Q: The target is a CarD family transcriptional regulator from Bacillaceae, possibly a single domain of it.

Target sequence: MFEIGNNIIYPMHGAGIIVGIEEKEIQGEVQNYYVIKIITNNMQVLIPINNITNSHIRAVADKLSMEVVLDIFHNGETDKSLSWKHRYKINSEKIKSGKLKEGAEVVRDLMRIENEKNLNSSDKQLLNTARKILVGELRLIRGISEVQATDLLKINNPV

Starting minibinder: QDDREFELEDFEALRPEGDDDLSLRLGIPPEELRAVLDLAEDIRDDFGPDDDVPVFFRLENGDEPYNFVFRVKGGQFSFYFRDDDDLDRFEVQ

Co-folded model of the target and the binder:
Amino acid sequence: MFEIGNNIIYPMHGAGIIVGIEEKEIQGEVQNYYVIKIITNNMQVLIPINNITNSHIRAVADKLSMEVVLDIFHNGETDKSLSWKHRYKINSEKIKSGKLKEGAEVVRDLMRIENEKNLNSSDKQLLNTARKILVGELRLIRGISEVQATDLLKINNPV
Amino acid sequence: QDDREFELEDFEALRPEGDDDLSLRLGIPPEELRAVLDLAEDIRDDFGPDDDVPVFFRLENGDEPYNFVFRVKGGQFSFYFRDDDDLDRFEVQ
Repeated sequence: MFEIGNNIIYPMHGAGIIVGIEEKEIQGEVQNYYVIKIITNNMQVLIPINNITNSHIRAVADKLSMEVVLDIFHNGETDKSLSWKHRYKINSEKIKSGKLKEGAEVVRDLMRIENEKNLNSSDKQLLNTARKILVGELRLIRGISEVQATDLLKINNPV
Repeated sequence: QDDREFELEDFEALRPEGDDDLSLRLGIPPEELRAVLDLAEDIRDDFGPDDDVPVFFRLENGDEPYNFVFRVKGGQFSFYFRDDDDLDRFEVQ
């Protein structure tokens, strides 16, 4: 259950802020909706509270947790033995889990592969999604711009 | 803030032939409409086969936001949009 003012990560959609709760009467029954403001645009999305509580939505990580994750991002190893199909399935599950570490691993691994060769369209989409989420969370945690957050995620390690 | 009652049977699916056509009909910049549609499609993928719920979007526009309603049913996606707050003006495809 989230409260108004909470910063959240919505898996596959990125960072947002709970700005309110609204009642809607659907088929004669009152349902409560979270009002989520998406930080990158002028959009609000209203989702039933029950659907959020059954999803992998989470609070934005604290600063210490993010620093650990950035270390994993920069210094962790990429398993290059995986086939394309197995890698795609694993990465998709990681992004859908909503876990910060797993999302960072997807970004790390796909960026390293991209440095060696073009990604296919499916992997490009996963990378764009995972990077958008990670950048958004960095922006909220560090209070920095999108450009500054993106600079923190540059791949400096050998491929 | 919009406390209007909704019956699921009142929602109609409309899939415009192109984003530019819908953008012209609603008077919304194409890039903003695209953002709404992309997010709606991503949200659809988070719902399970037993879900049958409306999801609402507001796109800020000064004093009067644009309102969109999407019905997510059984992992399928039906697109509705509001014109002057009148859902009955949406057509079923």

All structures and binding effects here are computational predictions, with no experimental measurement behind them.

In the first round, what does the binder swap P54A do?

A: It is predicted to be advantageous, and the variant becomes the parent sequence. P54, in the binder's first strand, rests against target I26 and makes a backbone hydrogen bond to target Y33. Alanine keeps the bond but loses the I26 contact. Elsewhere, binder E32 gains a hydrogen bond to target N42, and binder R71 and K73 bond to target Q27. Proline fits poorly in most strands, so removing it may let the binder settle better.

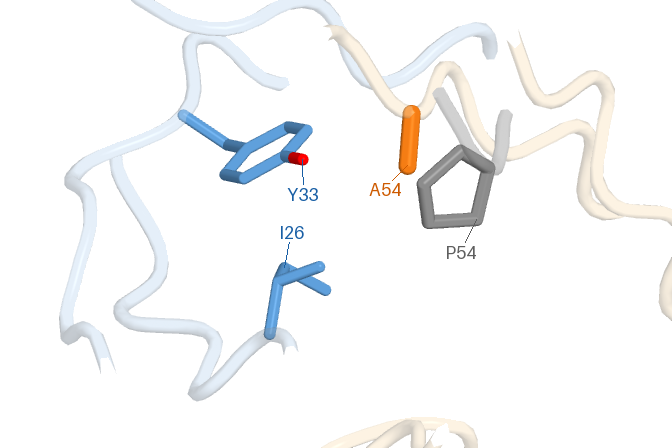
P54A beside target I26 and Y33, with the old side chain in gray, the new one in orange and target residues in blue. Throughout, dashed lines are the polar contacts of just the one model drawn; a bond that most other predictions lack is treated as absent in the text.

Q: What about A54D at the same position?

A: The swap is predicted to be tolerated, with no real change, so alanine stays. Aspartate keeps the backbone bond to target Y33, which needs no particular side chain. Binder D46 gains contact with target S55, while binder R71 loses its bond to target Q27.

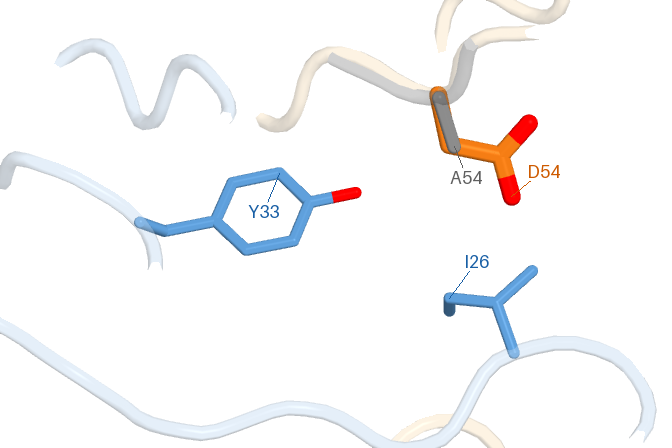
A54D with target I26 and Y33.

Q: How do A35E and D52K fare together?

A: This variant is less likely to bind, by the model, and is dropped. A35, in the binder's third helix, only grazes target N41 and M43, whereas glutamate hydrogen bonds to N41. Position 52, in the first strand, has no lasting target contact with either residue. The hydrogen bonds from binder E32, R71 and K73 disappear, but this round cannot say which swap is responsible.

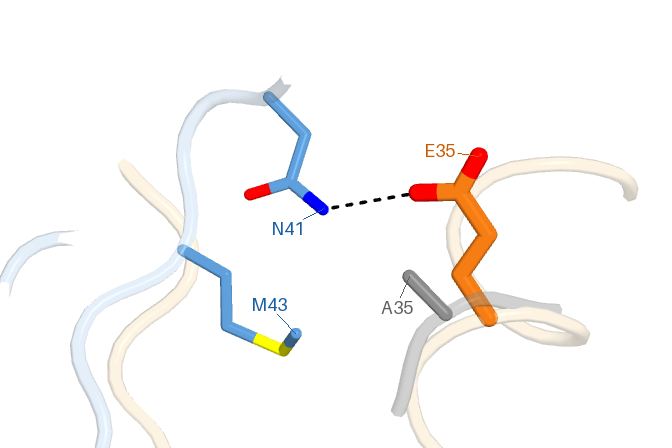
A35E with target N41 and M43.

Q: And P49L with F56R?

A: The pair is predicted to be severely damaging, and neither is kept. Binder loop position 49 stays clear of the target. F56, in the first strand, lies against target K24, I26, Y33 and L46, a largely nonpolar surface suited to an aromatic ring. Arginine keeps the contact and backbone pairing with L46 but loses the other packing and puts a positive charge near K24. Binder A54 also loses its bond to target Y33. The change at 56 is a plausible cause, though P49L may contribute.

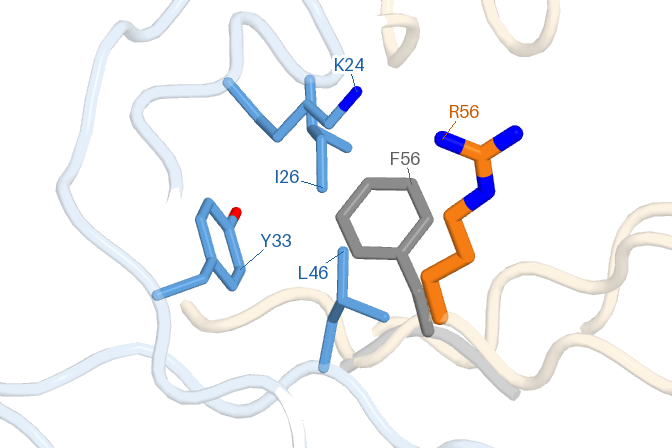
F56R with target K24, I26, Y33 and L46.

Q: What happens with F47L?

A: The predicted effect is neutral, and the parent sequence stands. F47, in a binder loop, leans on target N51 and N54, and the smaller leucine no longer holds those contacts. Meanwhile, binder D88 and F90 gain backbone pairing with target E25 and Q27. Either the ring contributes little or these gains offset its loss.

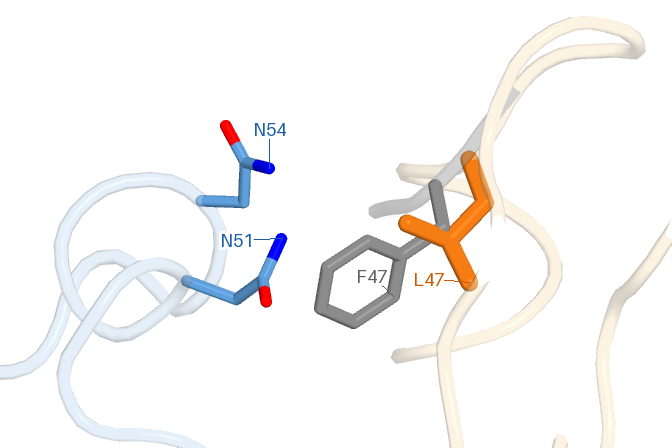
F47L with target N51 and N54.

Q: What do L87M and F90L do near the binder's C-terminus?

A: They are predicted to be tolerated, without benefit, and are not carried forward. The original loop residues only brush target K24, I26 and Q27. M87 makes a backbone hydrogen bond to K24, while L90 sits against I26 and pairs its backbone with target E25 and Q27. The extra contacts bring no predicted gain, for reasons that are unclear.

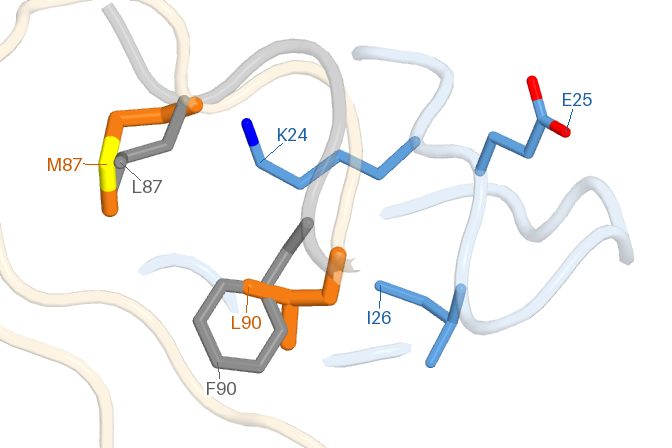
L87M and F90L with target K24, E25 and I26.

Q: What does D52K do alone?

A: By the model, the variant is less likely to bind, so D52 stays. Neither side chain makes a lasting target contact, yet binder V53 loses touch with target N51, and binder R71 and K73 lose their bonds to target Q27. The charge reversal may act indirectly, though the local contacts do not show how. It could also account for the earlier setback alongside A35E.

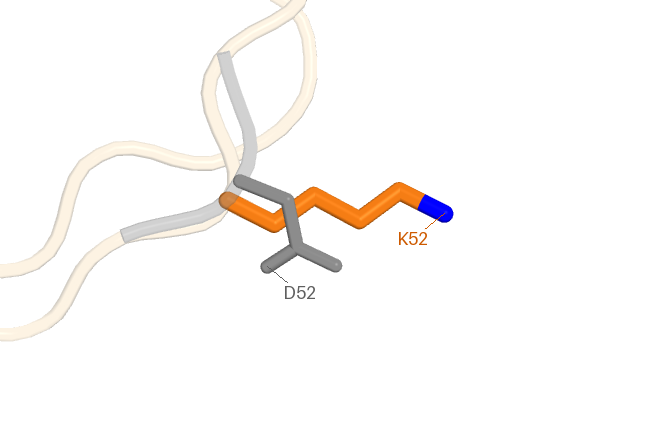
D52K, with no target residue close enough to be drawn.

Q: And F56R alone?

A: It is predicted to be damaging, though less so than with P49L, and is set aside. Here arginine keeps the ring's contacts with target K24, I26, Y33 and L46, along with the backbone pairing. The likely cost is chemical, since a positive group now sits beside positive K24 on a surface that suits a nonpolar partner.

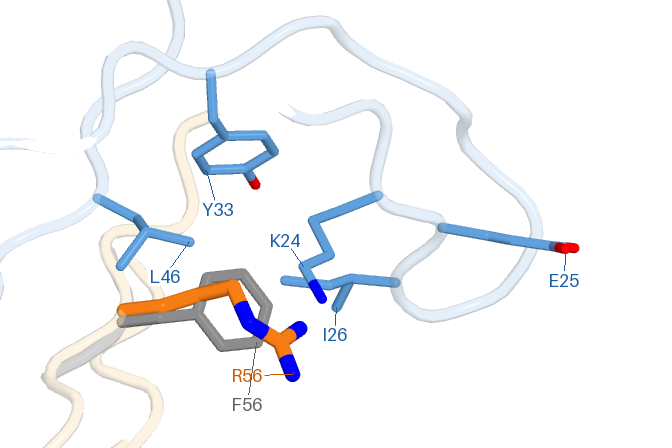
F56R with target K24, E25, I26, Y33 and L46.

Q: How does A35H with F90D turn out?

A: The variant is about as likely to bind, by the model, so the parent sequence is unchanged. Like alanine, H35 only skims target N41 and M43. D90 gives up phenylalanine's faint contact with target I26 and Q27. At target N42, binder L59 gains a contact and binder E32 loses its hydrogen bond. Neither swapped side chain seems to carry much of the interface.

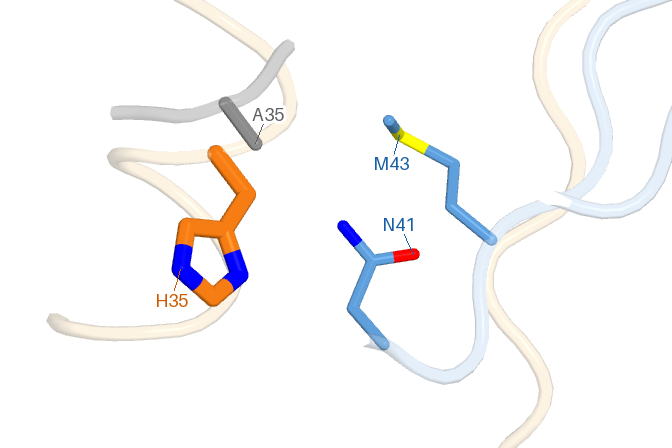
A35H with target N41 and M43.

Q: What about a larger ring, A35Y?

A: That is predicted to be tolerated but no better, and alanine remains. Tyrosine reaches much farther, lying against target H13 and M43 and hydrogen bonding to the H13 backbone. Again binder L59 gains contact with target N42 as binder E32 loses its bond there. The position evidently has room, but filling it brings no predicted advantage.

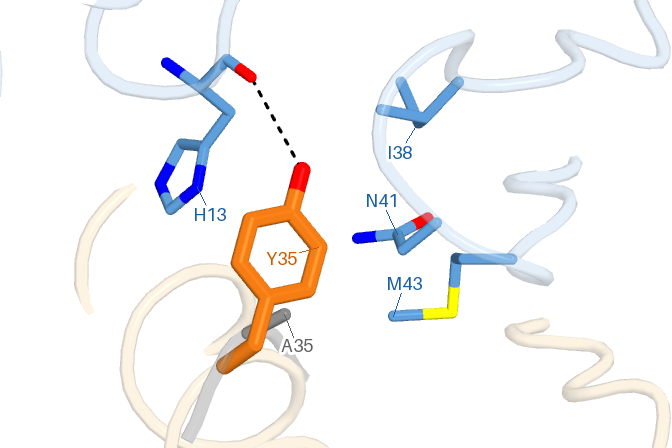
A35Y with target H13, I38, N41 and M43.

Q: What does L59I change?

A: Its predicted effect is negligible, so leucine stays. L59, in the binder's first strand, nestles against target M43. Isoleucine, which branches closer to the backbone, loses that contact and only grazes target N42. This particular packing appears dispensable.

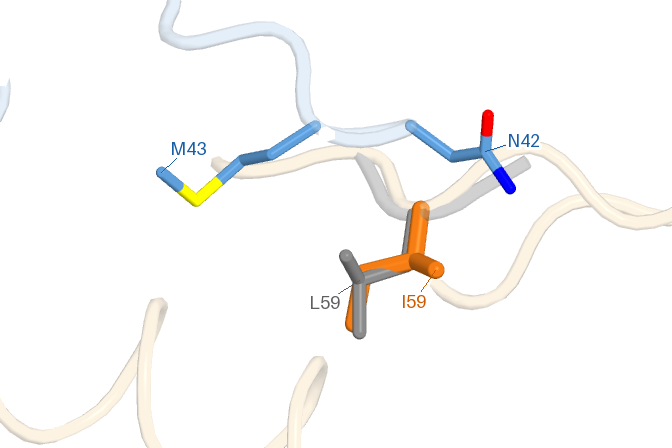
L59I with target N42 and M43.

Q: And E32M together with V55A?

A: The model makes this variant less likely to bind, and both swaps are discarded. E32, in the third helix, touches and hydrogen bonds to target N42, while methionine merely brushes it. V55, in the first strand, lightly contacts target V45, L46, I47 and P48, and alanine keeps only a trace of contact with L46. Valine also favors strands more than alanine does. Since the E32 bond vanishes in some neutral rounds, V55A is a reasonable suspect, but neither swap is isolated.

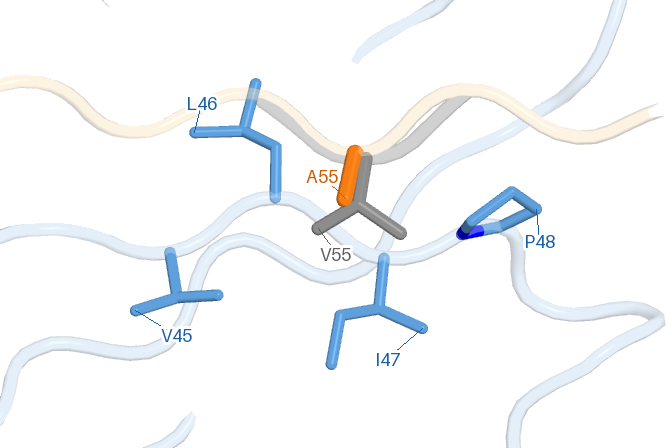
V55A with target V45, L46, I47 and P48.

Q: How about L87D with F90M?

A: Predicted binding is essentially unchanged, and the parent sequence holds. Both loop positions lose their faint contacts, 87 with target K24 and 90 with target I26 and Q27, while binder A54 gains contact with I26. Even aspartate fails to engage the positive K24. As in earlier rounds, these side chains seem to matter little.

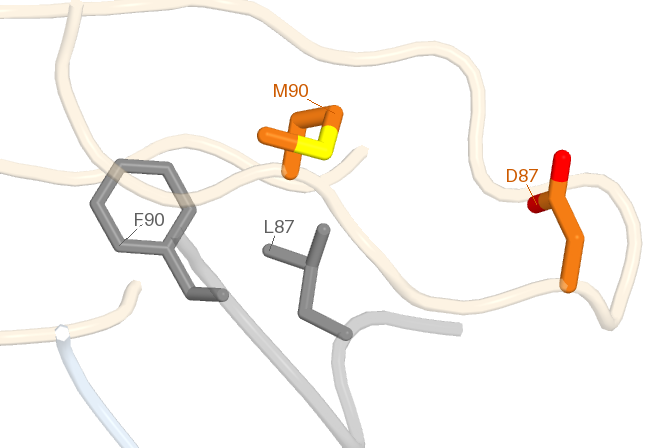
L87D and F90M, with the old binder laid onto the new pose and no target residue close enough to be drawn.

Q: What comes of D51A with F57V?

A: This variant is more likely to bind, by the model, and becomes the parent sequence. Binder loop residue D51 only brushes target N54, and alanine makes no lasting contact. In the first strand, F57 lies against target V45, whereas valine meets target M43, which binder V36 stops touching. Binder A54 reaches target I26, and binder D88 and F90 pair their backbones with target E25 and Q27. A compact, strand-favoring valine may seat the strand better, but the credit cannot be divided between the swaps.

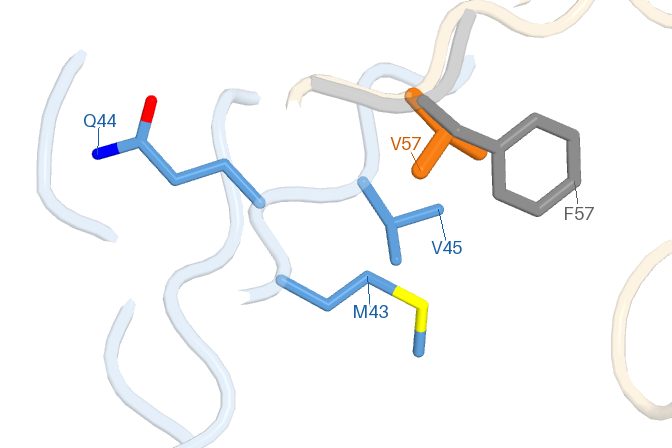
F57V with target M43, Q44 and V45.

Q: What does F56R do in this new parent sequence?

A: The swap is again predicted to be damaging, so phenylalanine stays. Arginine retains the backbone pairing with target L46 but none of the ring's packing against target K24, I26, Y33 and L46. Binder F47 also loses contact with target N51, and binder L87 its backbone bond to K24. Whether or not arginine keeps the contacts, it seems a poor chemical match here.

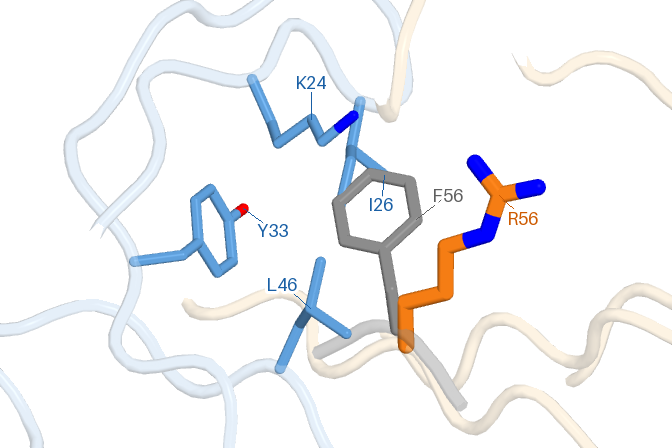
F56R with target K24, I26, Y33 and L46.

Q: Which design is best overall?

A: The one carrying D51A, P54A and F57V. It is far more likely to bind than the starting design, by the model, and its interface is predicted with confidence.

Final sequence: QDDREFELEDFEALRPEGDDDLSLRLGIPPEELRAVLDLAEDIRDDFGPDADVAVFVRLENGDEPYNFVFRVKGGQFSFYFRDDDDLDRFEVQ

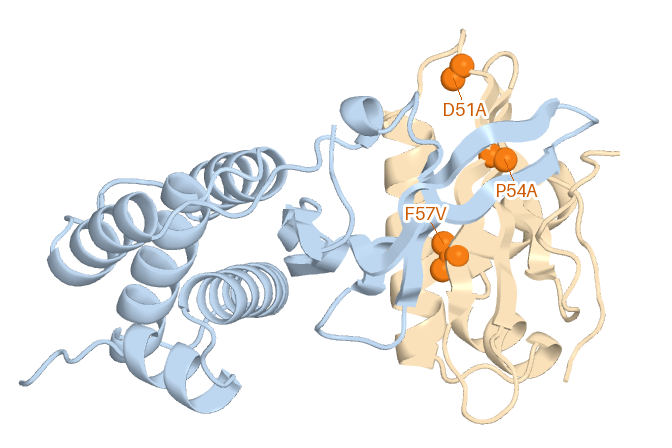
The whole final complex, with the target in pale blue, the binder in pale orange and the side chains that differ from the start as orange spheres.

Q: What does this target want from a binder?

A: The predictions favor a strand that pairs with the target's backbone, through binder F56, R58 and E60 to target L46, Q44 and N42. The clearest side-chain preference is for phenylalanine over arginine at binder 56, against target K24, I26, Y33 and L46. Binder 54 does better with alanine or aspartate than proline, and compact, nonpolar V57, introduced with A51, meets target M43.

Binder R58 forms a salt bridge with target E22, hydrophobic binder L39 covers target Y10, H13, M43 and V45, and binder D42 hydrogen bonds to H13, though no swap tests these positions. Binder 35, 47, 59, 87 and 90 accept substitutions, and extra contacts there need not improve predicted binding.

The predictions argue against arginine at 56, lysine at 52 despite its lack of target contact, and the combination of E32M with V55A.